# Interface edits to a minibinder against ribosomal protein uL29

The target is bacterial large ribosomal subunit protein uL29: MKASELREQGAEELVSRLEELEEESFNLRFQHSLGQLSSPLKLRDVRRDIARVRTLLQENNAAVAEAGQEN

The starting design is an 88-residue minibinder: SENELDEEEEAEVERILRRNRRRVTRVAEELGADPALVDKFLRKLRKLLLNKKNFKNFKKKVKKEGSVEKVVENFFKEFIRSEEEEAQ

A model of the two together, with the target as the first chain:
């Protein structure tokens, strides 16, 4: 598999992962608003993971933009 | 599956969403929030409440608070704050 195909596959995985994390964040905030979230650390962990995935997506997009400029 | 609602429970969820749409729309206007967030919130809330465990917990909170509208409005305000922070 070509390196460009691996990079593209990783970006699609990161987008899918972000969507999953955002849904989990909504669910945890719901539980929290109902007084049923026993560990607020889980919400903070999910938010941290969201930030990590967004950073990786930004790095991936920057790498793609630089490759396109070499045209 | 054991987490799926029956038809009467699904109808109750839809009534909750319908009755609260205008209230959360008014809250969004008062807060100057993007009106598209109302539809986003209600879609996510529908998906969440169509789970039997979540729906039971929601109803327990409503019984304690005495108002479906208060529970939904408070959650909507938190949703708006979270969305605005993520947009920055």
């Amino acid at each position: 598999m070509k390196a460009s195909e691996l990079r593209e596959q990783g970006a699609e995985e990161l987008v899918s992962r972000l969507e999953e994390l955002e849904e989990e964040s909504f669910n945890l905030r719901f539980q929290h608003s109902l007084g049923q979230l026993s560990s607020p650390l889980k919400l903070r962990d999910v938010r941290r993971d969201i930030a990590r995935v967004r950073t990786l997506l930004q790095e991936n997009n920057a790498a793609v933009a630089e490759a396109g400029q070499e045209n | 599956s054991e987490n799926e609602l029956d038809e009467e429970e699904e109808a109750e969820v839809e009534r909750i969403l319908r009755r609260n749409r205008r209230r959360v729309t008014r809250v969004a206007e008062e807060l100057g929030a993007d009106p598209a967030l109302v539809d986003k919130f209600l879609r996510k809330l529908r998906k969440l409440l169509l789970n039997k465990k979540n729906f039971k917990n929601f109803k327990k909170k409503v019984k304690k608070e005495g108002s479906v509208e208060k529970v939904v409005e408070n959650f909507f305000k938190e949703f708006i704050r979270s969305e605005e922070e993520e947009a920055q």

The site is mostly helical and centres on the target's aromatic F26 and F30. Binder F41, K44, L48, F75 and F79 surround F26, while binder L48, N54, F58 and F75 meet F30. At the edges, binder K47 pairs with target E23, binder S82 hydrogen-bonds to target R29, and binder K61 rests on target L34.

All structures and binding outcomes here are computed, not measured. Each trial edits the reference, the best design so far, and is compared with it.

Trial 1. Relative to the starting reference, K61L makes the predicted interaction with the target weaker. Binder K61, in helix 3, lies against target L34. Leucine would seem a natural partner for another leucine, but the variant cannot be placed reliably on the target, so its contacts offer no explanation. The edit is dropped.

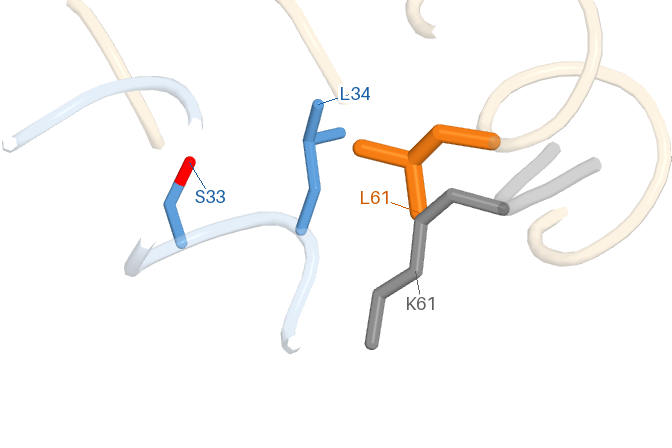
K61L beside target S33 and L34, with the old side chain in gray, the new one in orange and target residues in blue. Throughout, dashed lines are the polar contacts of just the one model drawn; only those that persist from model to model count as bonds in the text.

Trial 2. With E78N installed, the design is expected to be an equivalent binder. Binder E78, in helix 4, only grazes target R29 and S33, and the shorter, neutral asparagine makes no consistent contact. There appears to be little to lose in this exchange, and the reference keeps E78.

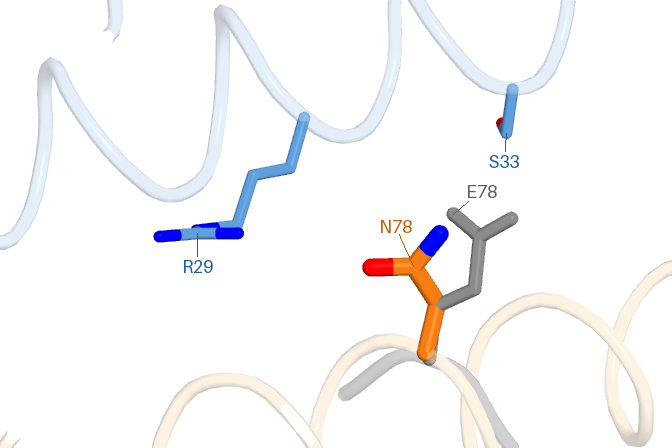
E78N with target R29 and S33.

Trial 3. The interaction made by the L48Y, F75W and F79R variant is predicted to lose strength against the reference. All three original binder residues touch target F26, and L48 and F75 also reach target F30. The variant has no dependable bound arrangement. Larger rings may crowd this patch, or arginine may bring charge into a nonpolar environment, but the effects cannot be separated. None is kept.

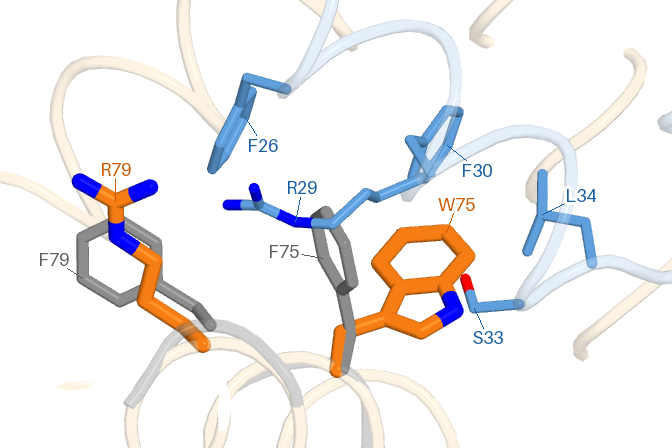
F75W and F79R overlaid on the reference pose, with target F26, R29, F30, S33 and L34.

Trial 4. With F75M, the modelled association with the target seems to improve. In binder helix 4, phenylalanine spans target F26, R29, F30 and S33, whereas methionine settles against F30. Elsewhere, binder N57 gains contact with target F30, and binder K40 forms a salt bridge with target E22 while also nearing the like-charged target R54. A slimmer, flexible side chain may let its neighbours seat better. This variant becomes the reference.

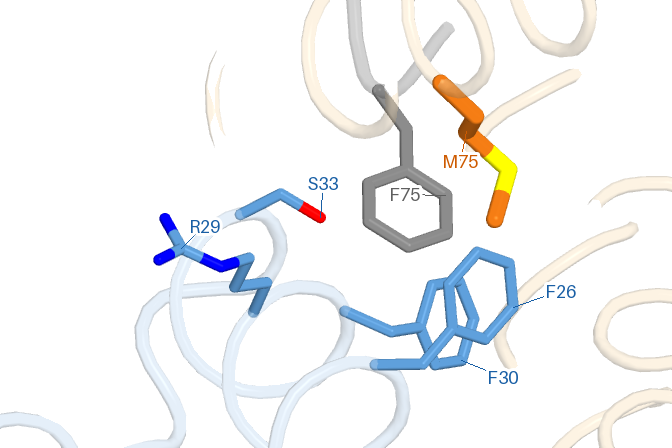
F75M among target F26, R29, F30 and S33.

Trial 5. Once K44Y, N57K and K61L are introduced, the predicted interaction weakens sharply. In the reference, binder K44 touches target F26, binder N57 meets target F30 and L34, and binder K61 both touches L34 and hydrogen-bonds to the backbone of target S33. The variant's placement is uncertain. K61L is unfavorable alone in trial 1, but its share of this loss is unknown. All three are discarded.

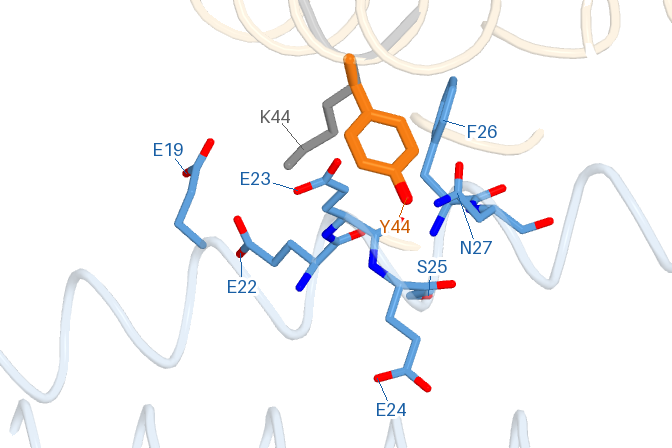
K44Y overlaid on the reference pose, with target residues including E22, E23, F26 and N27.

Trial 6. Relative to the reference, E86Q makes the computed interaction neither stronger nor weaker. Binder E86, in helix 4, forms a salt bridge and a backbone hydrogen bond with target R54 and touches target I50, but sits near the negative target E22. Glutamine retains only the I50 contact. Lost attraction and relieved repulsion may roughly cancel. The reference is unchanged.

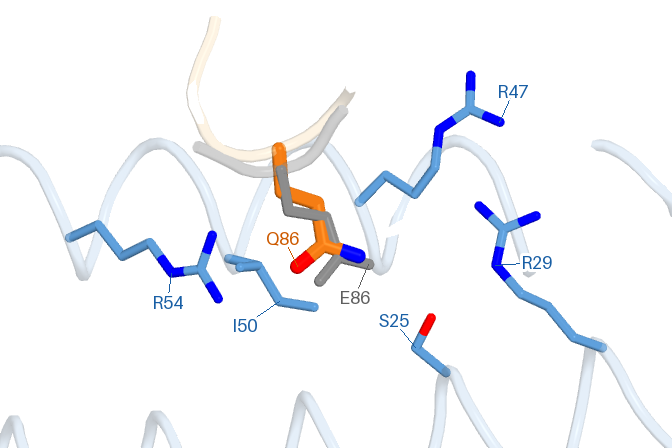
E86Q with target S25, R29, R47, I50 and R54.

Trial 7. With K40R, K47T and F79L installed, the design is expected to be a far inferior binder. The binder's K40 and K47 form salt bridges with target E22 and E23, respectively, and its F79 presses on target F26. No reliable complex emerges for the variant. Arginine preserves a charge, threonine removes one and leucine gives up a ring, but no single edit can be blamed. The reference stands.

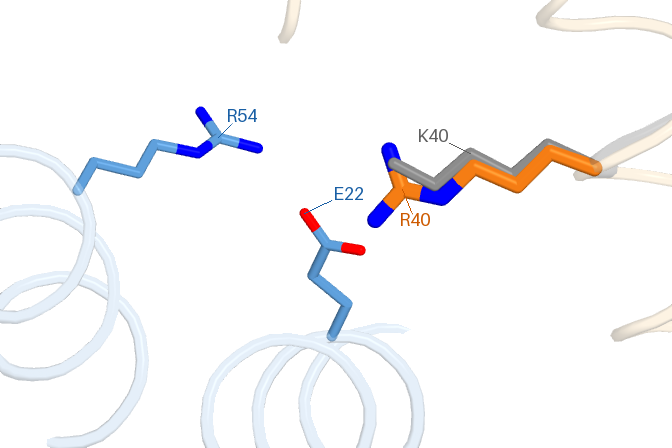
K40R overlaid on the reference pose, near target E22 and R54.

Trial 8. The interaction made by the E78I variant loses much of its predicted strength. In this reference, binder E78 forms a salt bridge with target R29; with isoleucine, the binder has no well-defined position. The edit both removes a charge and puts a branched, nonpolar group at a polar edge, and this trial alone cannot distinguish those effects. E78 stays.

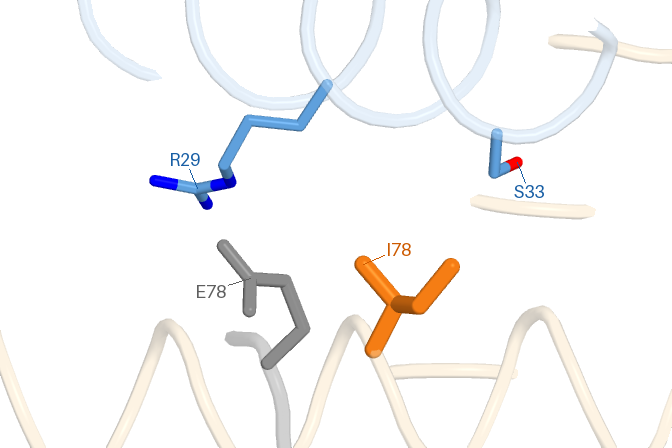
E78I beside target R29 and S33.

Trial 9. With K61S, the modelled association seems to deteriorate severely. Binder K61 reaches the backbone of target S33 and lies along target L34, while the serine variant cannot be positioned with confidence. Serine may be too short for either contact, although the loss with leucine in trial 1 suggests that nonpolar bulk alone is not enough. The edit is dropped.

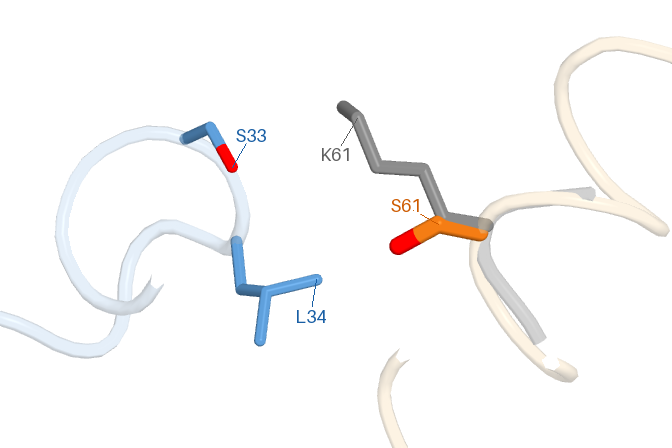
K61S overlaid on the reference pose, with target S33 and L34.

Trial 10. Once F41L, N54R and E85I are introduced, the computed interaction weakens greatly. In the reference, binder F41 touches target F26, binder N54 touches target F30, and binder E85 forms a salt bridge with target R47. The variant yields no trustworthy contacts. Disturbed aromatic packing or the missing charge pair could each contribute, and none of the edits is carried forward.

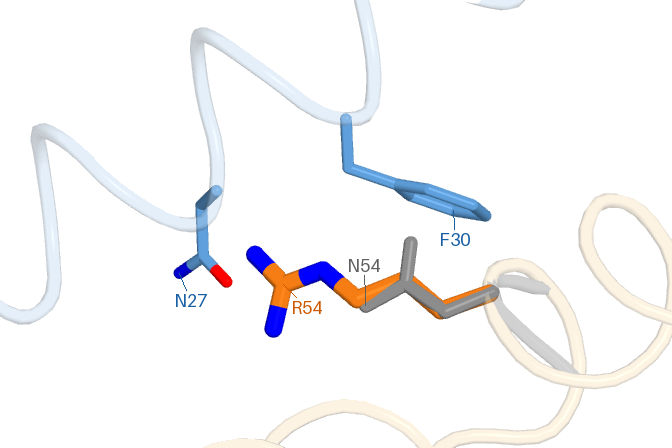
Binder edit N54R overlaid on the reference pose, with target N27 and F30.

Trial 11. Relative to the reference, L45A makes the predicted interaction much weaker. Binder L45, in helix 2, only brushes target F26, yet the alanine variant has no settled binding mode. So slight a contact does not explain the loss. Leucine may instead support the binder's own core or the neighbouring side chains that face F26. L45 is retained.

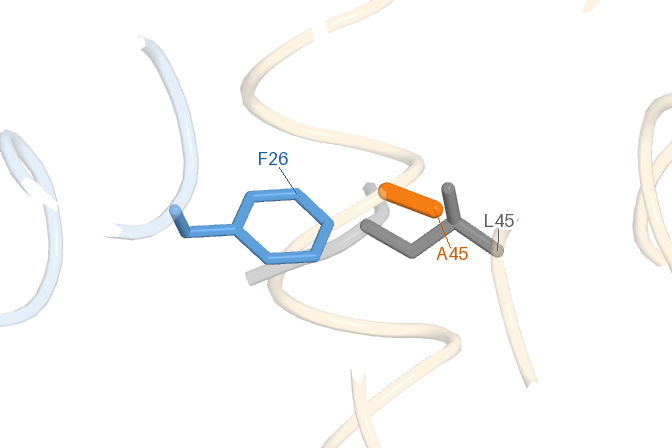
L45A next to target F26.

Trial 12. With E78G installed, the design is expected to bind about as well as the reference. The salt bridge from binder E78 to target R29 disappears, and glycine makes no lasting contact. That bridge therefore looks dispensable. Since asparagine is also tolerated, the loss in trial 8 more likely reflects isoleucine's shape or nonpolar bulk than the missing charge. The reference keeps E78.

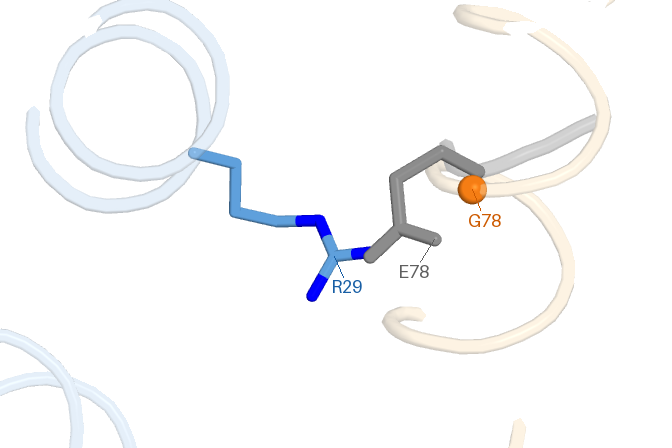
E78G next to target R29.

Trial 13. The interaction made by the K44L variant gains predicted strength over the reference. In binder helix 2, lysine touches target F26; leucine preserves that contact and adds target E23. Binder L45 now sits more firmly on F26, and binder E86 gains a salt bridge with target R47. A compact, uncharged side chain plausibly suits the aromatic surface better than lysine does. This variant becomes the reference.

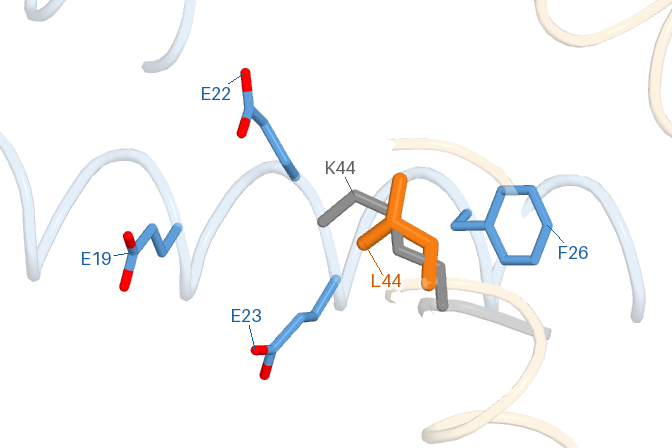
K44L with target E19, E22, E23 and F26.

Trial 14. With E85N, the modelled association seems to hold. Binder E85, in helix 4, forms a salt bridge with target R47, which asparagine only skims. Binder E86 loses its bridge to the same arginine. Charge pairing here apparently adds little, perhaps because water competes for these groups. The edit is not adopted.

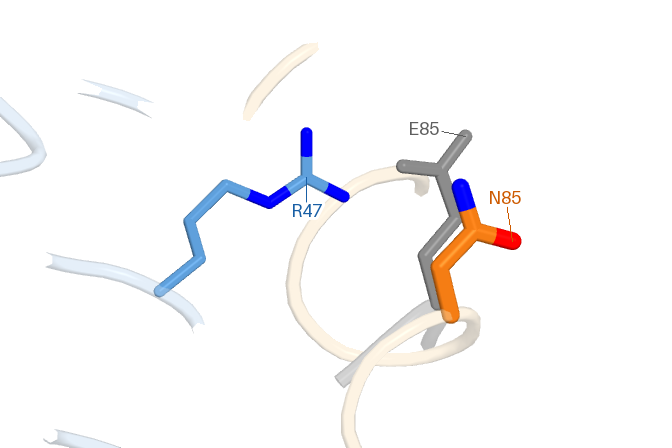
E85N beside target R47.

Trial 15. Once F41Y, K61L and E86Q are introduced, the predicted interaction strengthens. Binder Y41 maintains the contact with target F26, and binder L61 the one with target L34. Binder Q86 trades salt bridges with target R47 and R54 for a hydrogen bond to the R47 backbone and contact with target R47 and I50. Alone in earlier references, K61L is unfavorable and E86Q neutral, so the gain could come from F41Y, the combination or the changed surroundings. All three enter the reference.

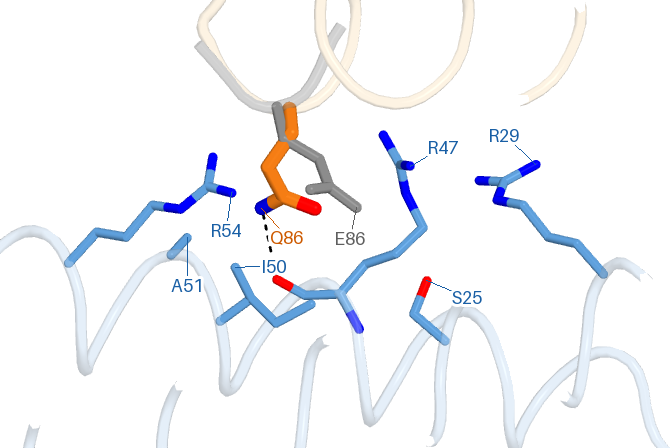
E86Q with target residues including R47, I50, A51 and R54.

Trial 16. Relative to the reference, L45Y makes the computed interaction weaker. Both leucine and tyrosine lie against target F26, so the contacts do not account for the difference. Taken with L45A, the result suggests that this binder position fits a medium-sized nonpolar side chain, with alanine too small and tyrosine too bulky or polar. L45 stays.

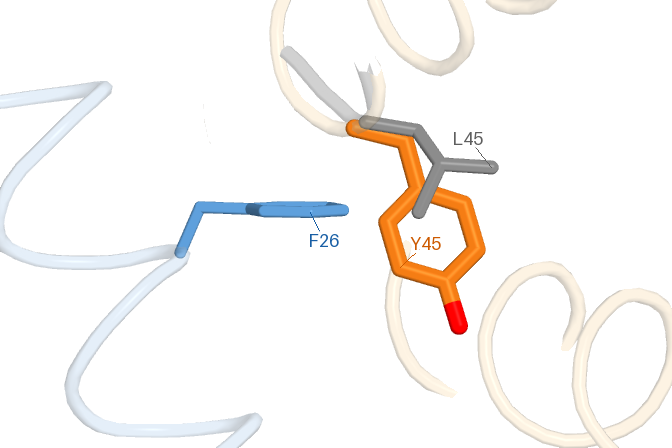
L45Y beside target F26.

Trial 17. With K47H installed, the design is predicted to be an equivalent binder. Histidine in binder helix 2 still touches target E23 but lacks lysine's salt bridge to it, while binder L44 picks up contact with target E22. Either the bridge contributes little or the added packing offsets its loss. The reference keeps K47.

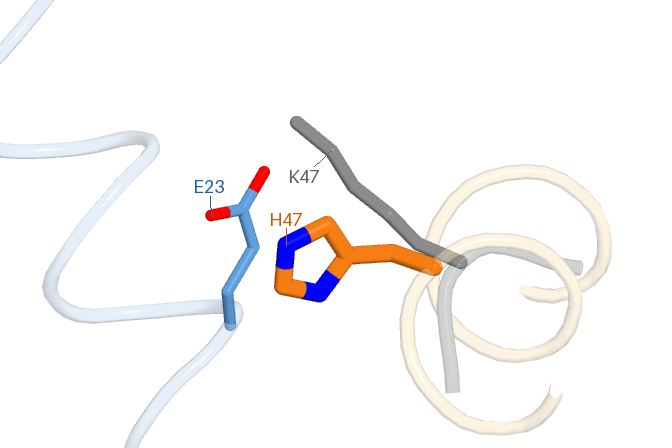
Binder edit K47H beside target E23.

Trial 18. The interaction made by the L44F, L48I and N54H variant is predicted to lose a great deal of strength. In the reference, binder L44 meets target E23 and F26, binder L48 spans target F26, N27 and F30, and binder N54 touches F30. The variant has no reliable placement. Reshaping several side chains around the target's rings may spoil the fit, though the responsible edit is unknown. None is kept.

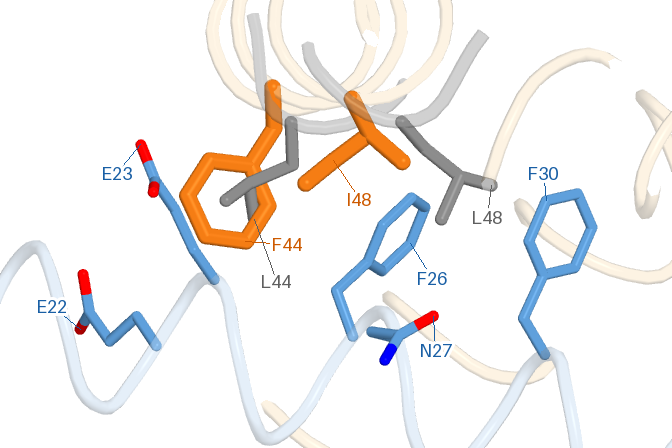
L48I and L44F with target E22, E23, F26, N27 and F30.

The best design overall is the trial 15 variant, which carries F41Y, K44L, K61L, F75M and E86Q. It is predicted to bind far better than the start, and its interface is modelled with confidence.

Its sequence is: SENELDEEEEAEVERILRRNRRRVTRVAEELGADPALVDKYLRLLRKLLLNKKNFKNFKKLVKKEGSVEKVVENMFKEFIRSEEEQAQ

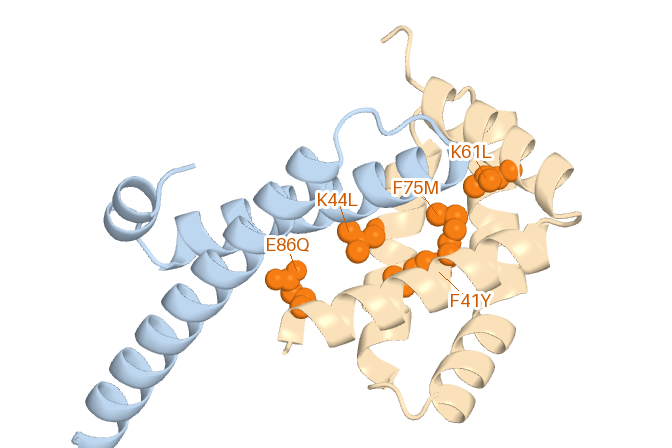
The final complex, with the target in pale blue, the binder in pale orange and side chains that differ from the start as orange spheres.

The predictions favor a close-fitting, largely nonpolar surface around target F26 and F30. Binder Y41, L44, L45 and F79 enclose F26, binder N54, N57 and F58 meet F30, and binder L48 and M75 reach both. Single edits give the clearest guidance for the binder: leucine over lysine at 44, leucine over alanine or tyrosine at 45, and methionine over phenylalanine at 75. Aromatics at 41 and 79, leucine at 48 and asparagines at 54 and 57 are reasonable defaults, though these positions change only in combinations, and F58 is untested. Binder position 61 appears to need enough length to reach target L34, with the choice of lysine or leucine depending on context.

The charged rim, formed by target E22, E23, R29, R47 and R54, is more forgiving in the predictions. Salt bridges from binder positions 47, 78, 85 and 86 can each be given up with little computed change, using histidine, glycine, asparagine and glutamine, respectively. On the binder, the predictions argue against isoleucine at 78, very small side chains at 45 or 61, and the tested combinations that put larger rings at 44, 48 or 75, where they favor medium-sized nonpolar side chains.